Interviewer: The target is an HTH araC/xylS-type domain-containing protein from Niastella.

Its sequence is: MNKDEPQPEADSANVDLIRSRLNNFMLQQQPFLKPHYKLKDLAEDLQMPLHQLSAFLNKRLGMHFTDYLNQFRIKYCEDLIKNEKPGKINMKDLVAKCGFHNRNTFTTAFKKFTGKTPSDYVRNRLYM

The starting minibinder is: SAMAILDKLAAAAKAGDDKKALKYSKKLKKEFKKMKKSGKLSKDDRDDVKEAIKIVDFILNIYEKKIPPSLERDVKVDLADSMIKSIINQL

Folding the sequences together gives this model.
């Protein structure tokens, strides 16, 4: 948490606007499902300067853009798994549907945010 | 507490109990409004609580409009719950 760090007053006002617009955009449009979605694309979609968005993510949320995006992708993936019959889950399909373009990146992100590999996560559903 | 109410909301949503999910969404909004009016919050914390209320309103809209269960609905509620949890943890 960076709430104790001094911030320029103009940046503080913009921080509140950025957070609200970012959260609403993530909830409504779910851009994290687009493969190859970059910080520049998010800045364009929010119609705001790239540097302001970058500063918000790094200083206020303490997250790199890739991790910020992947947290939402993995939450979506968990919901896909919950809504599918355990024996019907296709890993290649999950990778694509969650906005990832390769399995290695997907597996790394999935383990980072859930503590389990995708295979272990799906397997635990089969034997519960 | 706000976290306790959020946990109950998340459990109701997972169980598909829309009546309880609506009930706890209303309770959660009331709890955040109480926190905002307390006069004990820093400006940043008060702004965080204002954002949390907006996200709770997003959840309330889903249940008050009786939007039927679907993957899309569940994802939106889960995402909103995660955002609220992150805000509570920063307070």
């Amino acid at each position: 948490m960076n709430k104790d760090e001094p911030q320029p007053e103009a940046d503080s006002a913009n921080v509140d606007l950025i957070r609200s617009r970012l959260n609403n955009f993530m909830l409504q449009q779910q851009p994290f499902l687009k493969p190859h979605y970059k910080l520049k694309d998010l800045a364009e979609d929010l119609q705001m300067p790239l540097h302001q968005l970058s500063a918000f993510l790094n200083k206020r949320l303490g997250m790199h853009f890739t991790d910020y995006l992947n947290q939402f992708r993995i939450k979506y993936c968990e919901d896909l798994i919950k809504n599918e019959k355990p024996g019907k889950i296709n890993m290649k399909d999950l990778v694509a549907k969650c906005g990832f373009h390769n399995r290695n990146t997907f597996t790394t992100a999935f383990k980072k945010f859930t503590g389990k590999t995708p295979s272990d996560y799906v397997r635990n559903r089969l034997y519960m | 507490s706000a976290m306790a109410i959020l946990d109950k909301l998340a459990a109701a949503a997972k169980a598909g109990d829309d009546k309880k999910a609506l009930k706890y969404s209303k309770k959660l909004k009331k709890e955040f409004k109480k926190m905002k009016k307390s006069g004990k919050l820093s400006k940043d914390d008060r702004d965080d609580v204002k954002e949390a209320i907006k996200i709770v309103d997003f959840i309330l809209n889903i249940y008050e409009k009786k939007i039927p269960p679907s993957l899309e609905r569940d994802v939106k509620v889960d995402l909103a719950d995660s955002m609220i949890k992150s805000i509570i943890n920063q307070l």

Designer: All structures and effects on binding here are computed estimates, with no experimental test behind them.

Interviewer: Rate the binder edits Glu51 to Gln and Ala80 to Met: do they help, hurt, or change nothing?

Designer: They hurt predicted binding badly, so the starting design remains the parent. Glu51, on helix 3, lies against target Arg19 and Ser20 and hydrogen-bonds to Ser20 and Asn23, while Ala80, on helix 4, grazes target Leu27. The mutant has no reliable placement, so contacts cannot tell us whether lost charge or added bulk is responsible.

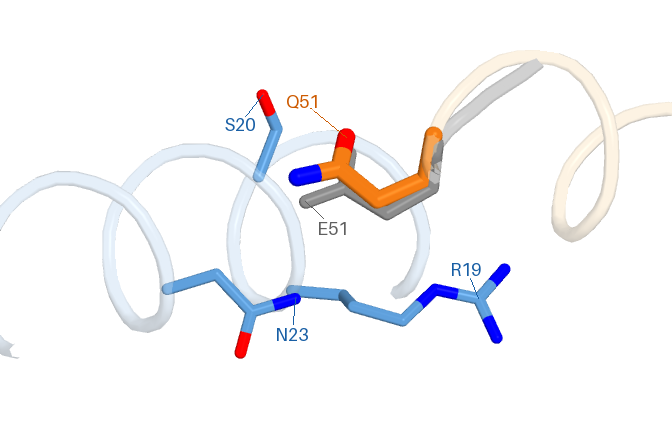
Glu51 to Gln, overlaid on the parent's pose, with the old side chain gray, the new one orange, and target Arg19, Ser20 and Asn23 blue. Here and below, any dashes link polar atoms that lie close in one sampled model; the text follows the consensus of the predictions, so the two can differ.

Interviewer: Can I order Asp47 to Arg with Leu79 to Tyr without worrying about losing binding?

Designer: Binding is predicted to hold steady, but in a different pose. Binder position 47 leaves target Asp16 for Arg103, again meeting a like charge. Leu79 rests on target Phe32 and Phe72, whereas the tyrosine meets Pro86, Arg125 and Leu126, hydrogen-bonding to Arg125. With no gain, the parent stays.

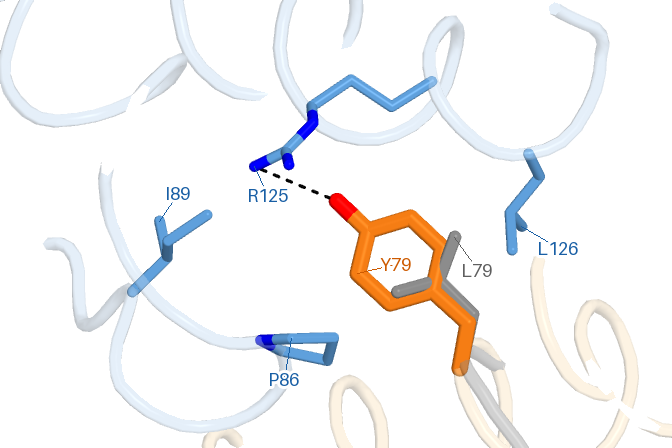
Leu79 to Tyr, with the parent overlaid on the new pose, beside target Pro86, Ile89, Arg125 and Leu126.

Interviewer: Would a mutant with Leu6 to His and Asp47 to Asn outcompete the parent?

Designer: Yes, by a wide predicted margin, and it becomes the parent. Position 6, on helix 1, has no lasting target contact either way. On helix 3, Asp47 presses against the similarly negative target Asp16; neutral Asn47 keeps that contact and adds a hydrogen bond. Binder Asp45 also gains a salt bridge to target Arg60, and binder Gln90 a hydrogen bond to target Arg19. Reduced repulsion may help in this setting, though the two edits cannot be separated.

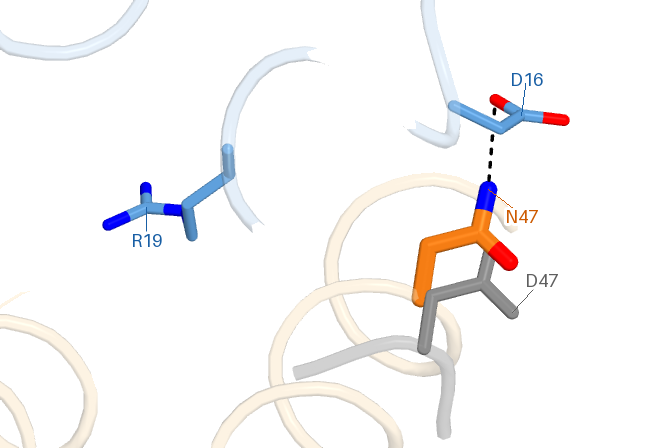
Asp47 to Asn, beside target Asp16 and Arg19.

Interviewer: Judge Val75 to Ser with Asp81 to Thr: does binding drop?

Designer: No, predicted binding holds steady, and the parent is kept. The pose changes, however. Val75, on helix 4, sits against target Tyr76 and Asp79, while the smaller, polar serine finds no consistent partner. Position 81 has none before or after. The contacts do not explain the tie.

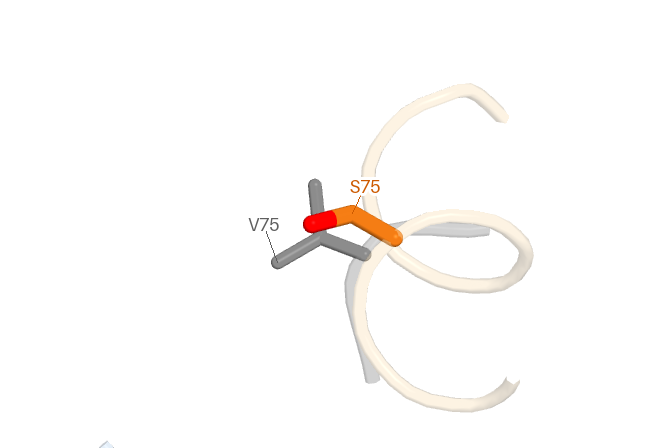
Val75 to Ser, with the parent overlaid on the new pose and no target residue near enough to draw.

Interviewer: Does Asp78 to Ser with Leu79 to His help or hurt?

Designer: It hurts modelled binding severely and is set aside. Ser78 replaces a like-charge contact with target Asp79 by hydrogen bonds to target Lys75 and Asp79. Binder Leu79 nestles among target Leu27, Phe32 and Phe72; histidine keeps both phenylalanines, loses Leu27, reaches Lys75 and Tyr76, and bonds to the Phe72 backbone. Other contacts shift too, including lost salt bridges to target Arg60. Burying a polar ring in that oily patch may cost more than the new bonds repay.

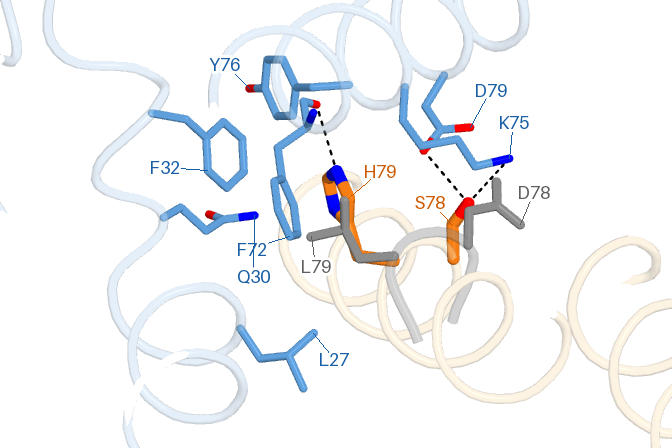
Leu79 to His and Asp78 to Ser, among target residues including Leu27, Phe32, Phe72, Lys75 and Asp79.

Interviewer: Is Val75 to Ser with Leu79 to His an upgrade?

Designer: No, it is a steep predicted downgrade, so the parent stands. The binder changes pose: Ser75 loses valine's contacts with target Tyr76 and Asp79, and His79 leaves the hydrophobic patch for target Pro86. Since Ser75 also appears in a tied mutant, histidine is the likelier cause.

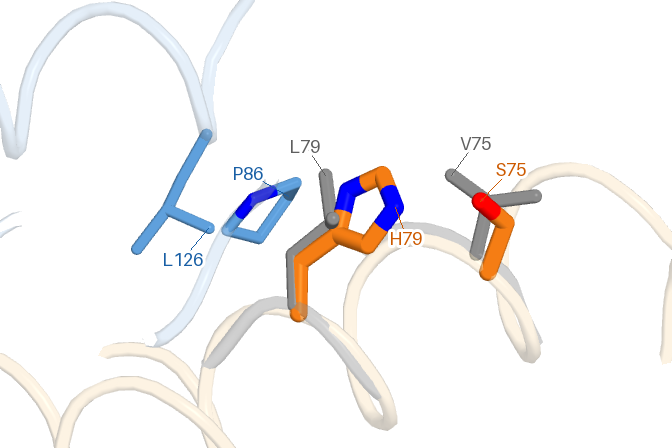
Leu79 to His and Val75 to Ser, with the parent overlaid on the new pose, near target Pro86 and Leu126.

Interviewer: How do you rate Leu71 to Lys with Asp74 to Asn?

Designer: The pair is predicted to hurt greatly, and neither edit is kept. On helix 4, Leu71 leans on target Asp79, Leu80 and Asn83, while Asp74 only skims target Asp79, Lys82 and Asn83. No dependable pose emerges for the mutant. A charged lysine plausibly substitutes poorly for leucine against the nonpolar target Leu80.

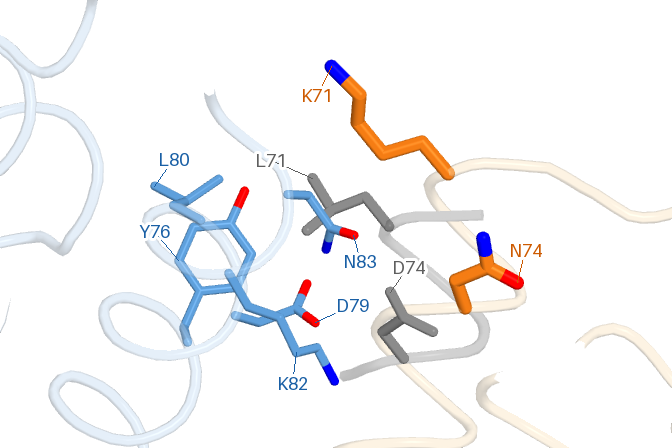
Leu71 to Lys and Asp74 to Asn, with target Tyr76, Asp79, Leu80, Lys82 and Asn83.

Interviewer: Can I order Lys76 to Leu with Ala80 to Tyr and expect to keep binding?

Designer: No, binding is expected to fall sharply, so keep the parent. There, binder Lys76 lightly touches target Leu27 and Gln28, and Ala80 just reaches Leu27. The mutant cannot be placed with confidence. Both bulky replacements for Ala80 share that result, suggesting limited room, although each comes with another edit.

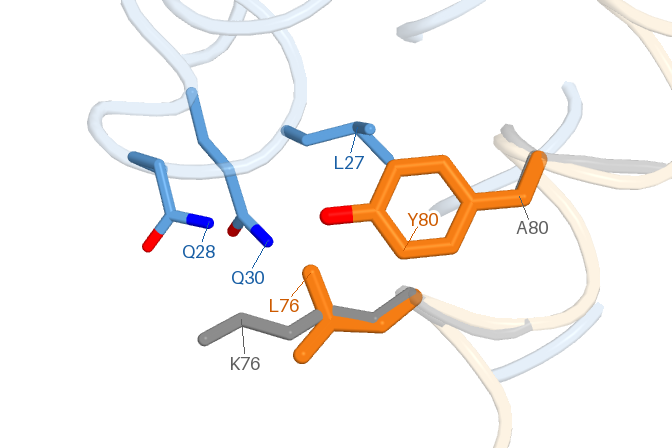
Lys76 to Leu and Ala80 to Tyr, overlaid on the parent's pose, near target Leu27, Gln28 and Gln30.

Interviewer: Would Asp48 to Ser with Asp74 to Thr outcompete the parent?

Designer: Plausibly not; the predictions are evenly matched, and the parent stays. Asp48, on helix 3, forms salt bridges with target Arg19 and Arg60, whereas serine hardly reaches Arg19. Position 74 remains peripheral. New contacts may compensate: binder Lys43 pairs with target Glu9, binder Lys54 bonds to target Ser20, and binder Phe58 meets target Gln28.

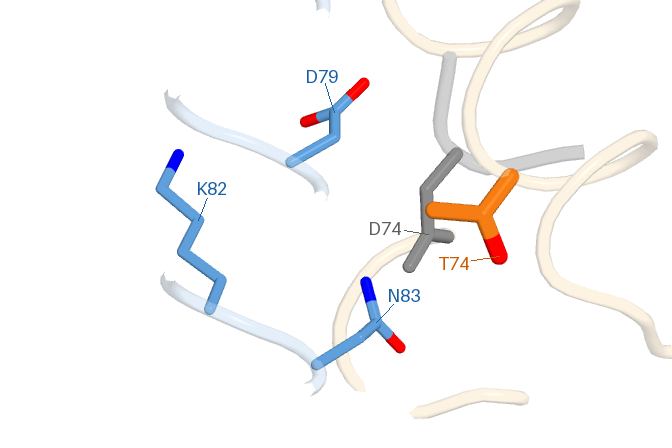
Asp74 to Thr, beside target Asp79, Lys82 and Asn83.

Interviewer: Judge Pro69 to Ala with Asp78 to Ser: does binding drop?

Designer: No, predicted binding climbs a long way, making this the new parent. Position 69 lies in a loop without steady target contact in either form. Ser78, on helix 4, removes a negative charge beside target Asp79 and hydrogen-bonds to both it and target Lys75. That is a plausible source of the gain, though the loop edit could contribute.

Elsewhere, binder Asn47 gains a backbone hydrogen bond with target Arg19, and binder Lys54 and Phe58 reach target Ser20 and Gln28, respectively. The salt bridges to target Arg60 disappear, as does binder Leu71's contact with target Asp79.

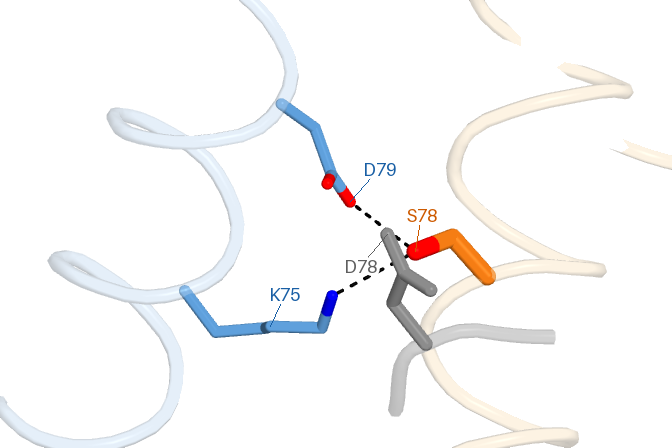
Asp78 to Ser, beside target Lys75 and Asp79.

Interviewer: Does His6 to Leu with Asn47 to Asp help or hurt?

Designer: Neither, by prediction, so the parent keeps His6 and Asn47. Position 6 still has no regular partner. Asp47 loses the hydrogen bond to target Asp16 and restores the like-charge contact, but retains the backbone bond with target Arg19. Undoing a formerly large gain costs little here, which suggests that its value depends on the rest of the binder.

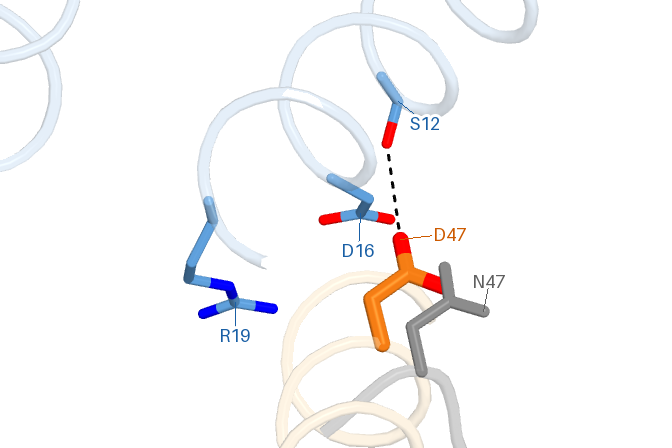
Asn47 to Asp, with target Ser12, Asp16 and Arg19.

Interviewer: Is Lys14 to Glu with Asp48 to Ser an upgrade?

Designer: No, it is a large computed downgrade and is dropped. Position 14, on helix 1, goes from no stable contact to a salt bridge with target Lys82, but Ser48 gives up the bridge to target Arg19. Binder Asn47 loses its backbone bond there, and binder Lys76 loses its hold on target Gln28 and Gln30. Ser48 is tolerated in the earlier mutant, so the different parent or partner edit probably matters.

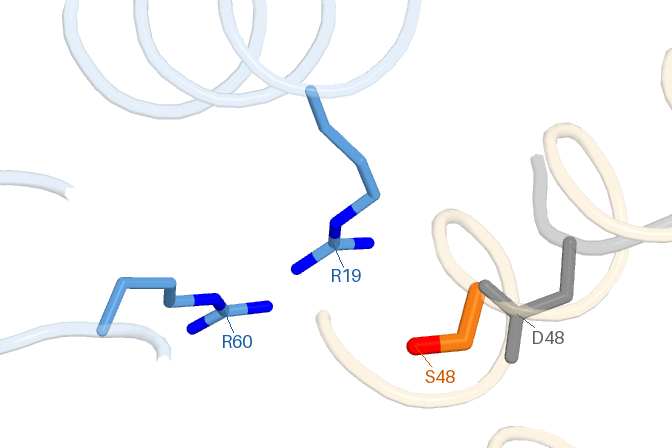
Asp48 to Ser, with target Arg19 and Arg60.

Interviewer: Rate Asn47 to Asp with Leu79 to Trp: helpful, harmful, or neutral?

Designer: Very harmful to predicted binding; the parent is unchanged. In a different pose, Asp47 loses target Asp16 and Arg19, while Trp79 lies on target Pro86 and Leu126, away from Leu27, Phe32 and Phe72. Tyrosine at 79 also accompanies a move, albeit without a penalty, so large rings may fit the original patch poorly.

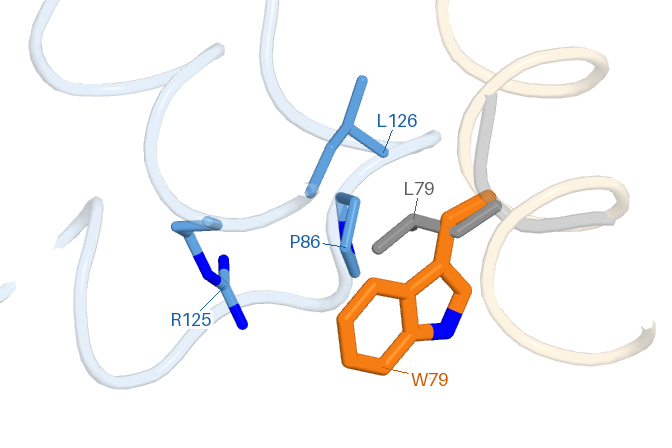
Leu79 to Trp, with the parent overlaid on the new pose, beside target Pro86, Arg125 and Leu126.

Interviewer: Can I safely order Asn47 to Asp with Ser78 to Asp?

Designer: No, modelled binding drops heavily, so stay with the parent. The pose changes, and neither aspartate holds a contact: position 47 leaves target Asp16 and Arg19, and position 78 leaves target Lys75 and Asp79. Restoring both acids opposite target acids may be the trouble, although the starting design occupies this site with both present.

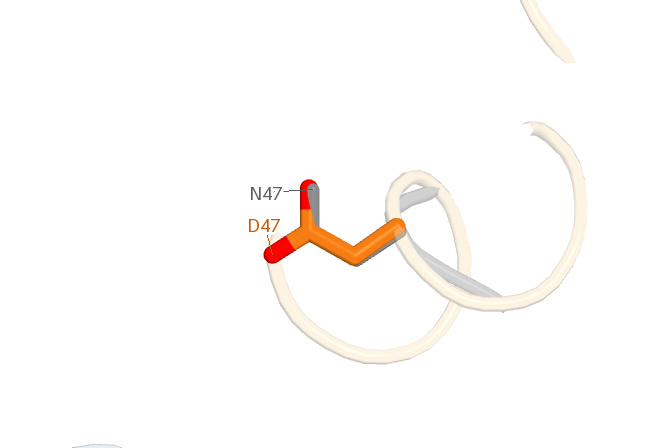
Asn47 to Asp, with the parent overlaid on the new pose and no target residue within drawing range.

Interviewer: Would Asn47 to Asp with Asp48 to Asn outcompete the parent?

Designer: Plausibly not; they are predicted to be about equal, and the parent remains. Asp47 sits by the like-charged target Asp16, trading asparagine's hydrogen bonds for one to target Ser12. Asn48 replaces the salt bridge to target Arg19 with a hydrogen bond. The swap preserves net charge and keeps that arginine engaged, which may explain the tie.

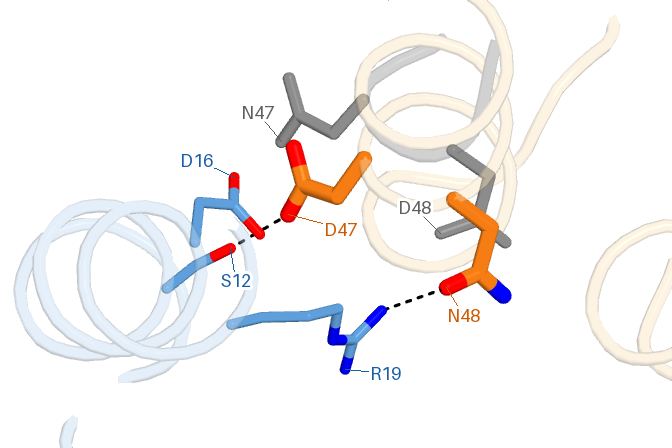
Asn47 to Asp and Asp48 to Asn, with target Ser12, Asp16 and Arg19.

Interviewer: Judge Glu51 to Met with Leu79 to Glu: does binding drop?

Designer: Yes, predicted binding plunges, and both edits are discarded. The binder relocates, with Met51 on target Met91, Ser119 and Val122, and Glu79 on target Pro86. Methionine cannot reproduce glutamate's hydrogen bonds to target Ser20 and Asn23, and a carboxylate is ill suited to leucine's hydrophobic patch. Either mismatch could be responsible.

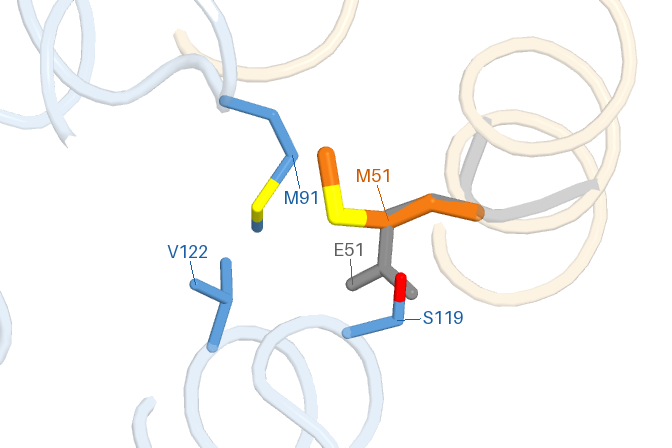
Glu51 to Met, with the parent overlaid on the new pose, beside target Met91, Ser119 and Val122.

Interviewer: Does Asp48 to Pro with Leu71 to Met help or hurt?

Designer: It hurts computed binding a great deal, leaving the parent in place. Pro48 loses the salt bridge to target Arg19, and Met71 keeps target Leu80 but loses Asn83. Proline may also distort helix 3, consistent with binder Asn47 and Glu51 losing hydrogen bonds to target Arg19 and Ser20, respectively.

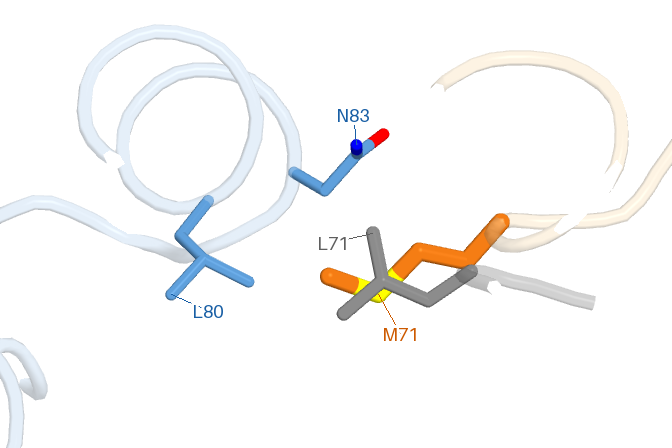
Leu71 to Met, beside target Leu80 and Asn83.

Interviewer: Is Glu51 to Leu with Ser82 to Asp an upgrade?

Designer: No, it is a major predicted downgrade, and the parent is retained. The pose changes, taking position 51 from target Arg19, Ser20 and Asn23 to Ser119 and Arg123. On helix 4, binder Ser82 grazes target Lys75, while the aspartate only skims target Pro86 and Gly87. Mutants with glutamine, methionine or leucine at 51 all fare badly, suggesting that glutamate's charge matters alongside its hydrogen bonds, though each carries a second edit.

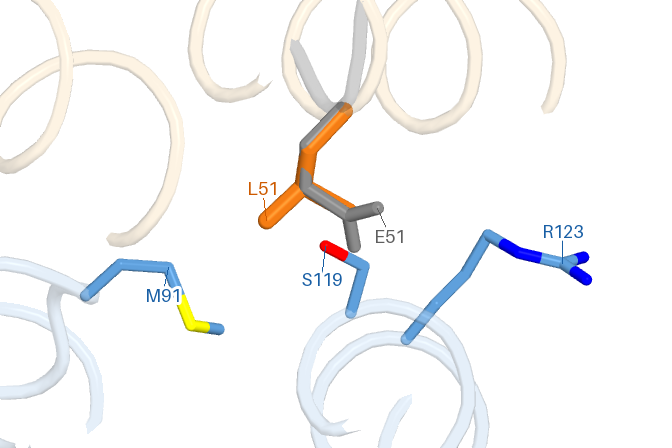
Glu51 to Leu, with the parent overlaid on the new pose, beside target Met91, Ser119 and Arg123.

Interviewer: Rate Asp48 to Ser with Leu71 to Ile: does it help, hurt, or change nothing?

Designer: It hurts predicted binding, though less severely than the previous pair. Ser48 loses target Arg19, which also slips from binder Asn47 and Glu51. Ile71 only brushes target Leu80 and Asn83, where leucine sits snugly, perhaps because isoleucine branches closer to the backbone. Neither edit is carried forward.

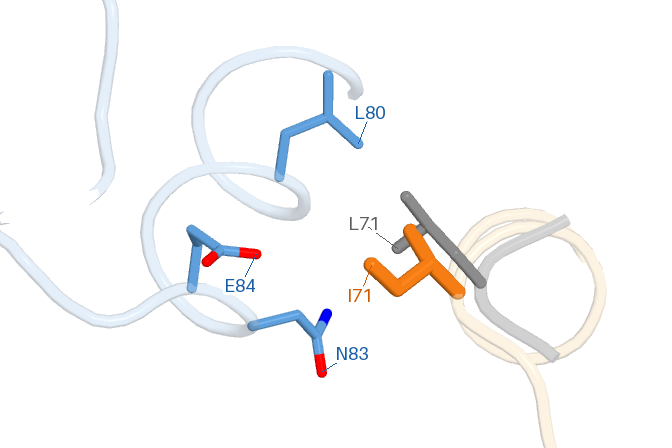
Leu71 to Ile, beside target Leu80, Asn83 and Glu84.

Interviewer: Which design comes out best overall?

Designer: The one carrying Leu6 to His, Asp47 to Asn, Pro69 to Ala and Asp78 to Ser. It is predicted to bind far better than the start, with a confidently modelled interface.

Its sequence is: SAMAIHDKLAAAAKAGDDKKALKYSKKLKKEFKKMKKSGKLSKDDRNDVKEAIKIVDFILNIYEKKIPASLERDVKVSLADSMIKSIINQL

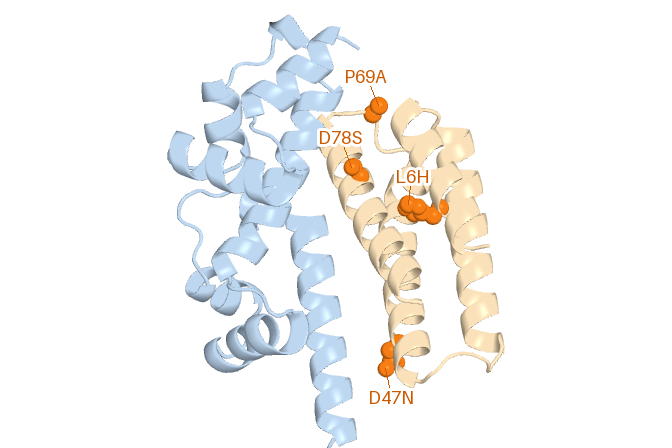
The whole final complex, with the target pale blue, the binder pale orange, and side chains that differ from the start as orange spheres.

Interviewer: What does this target want from a binder?

Designer: The predictions favor neutral hydrogen-bonding side chains opposite its acids: binder Ser78 facing target Asp79 and Lys75, and binder Asn47 facing target Asp16. The preference at 47 is softer, since aspartate can be tolerated once Ala69 and Ser78 are present. Along helix 3, they also favor Asp48, or possibly asparagine, engaging target Arg19, and Glu51 bonding to target Ser20 and Asn23.

On helix 4, they favor leucine at 79 against target Leu27, Phe32 and Phe72, and leucine at 71 against target Leu80 and Asn83. Binder Phe58, Val75 and Met83 extend the nonpolar face, while binder Lys54 and Lys76 add hydrogen bonds.

They argue against acids at both 47 and 78, proline at 48, replacing Glu51 or Leu71, bulk at 80, and histidine, glutamate or tryptophan at 79. Every mutant carries paired edits, so each preference for a single position remains an inference.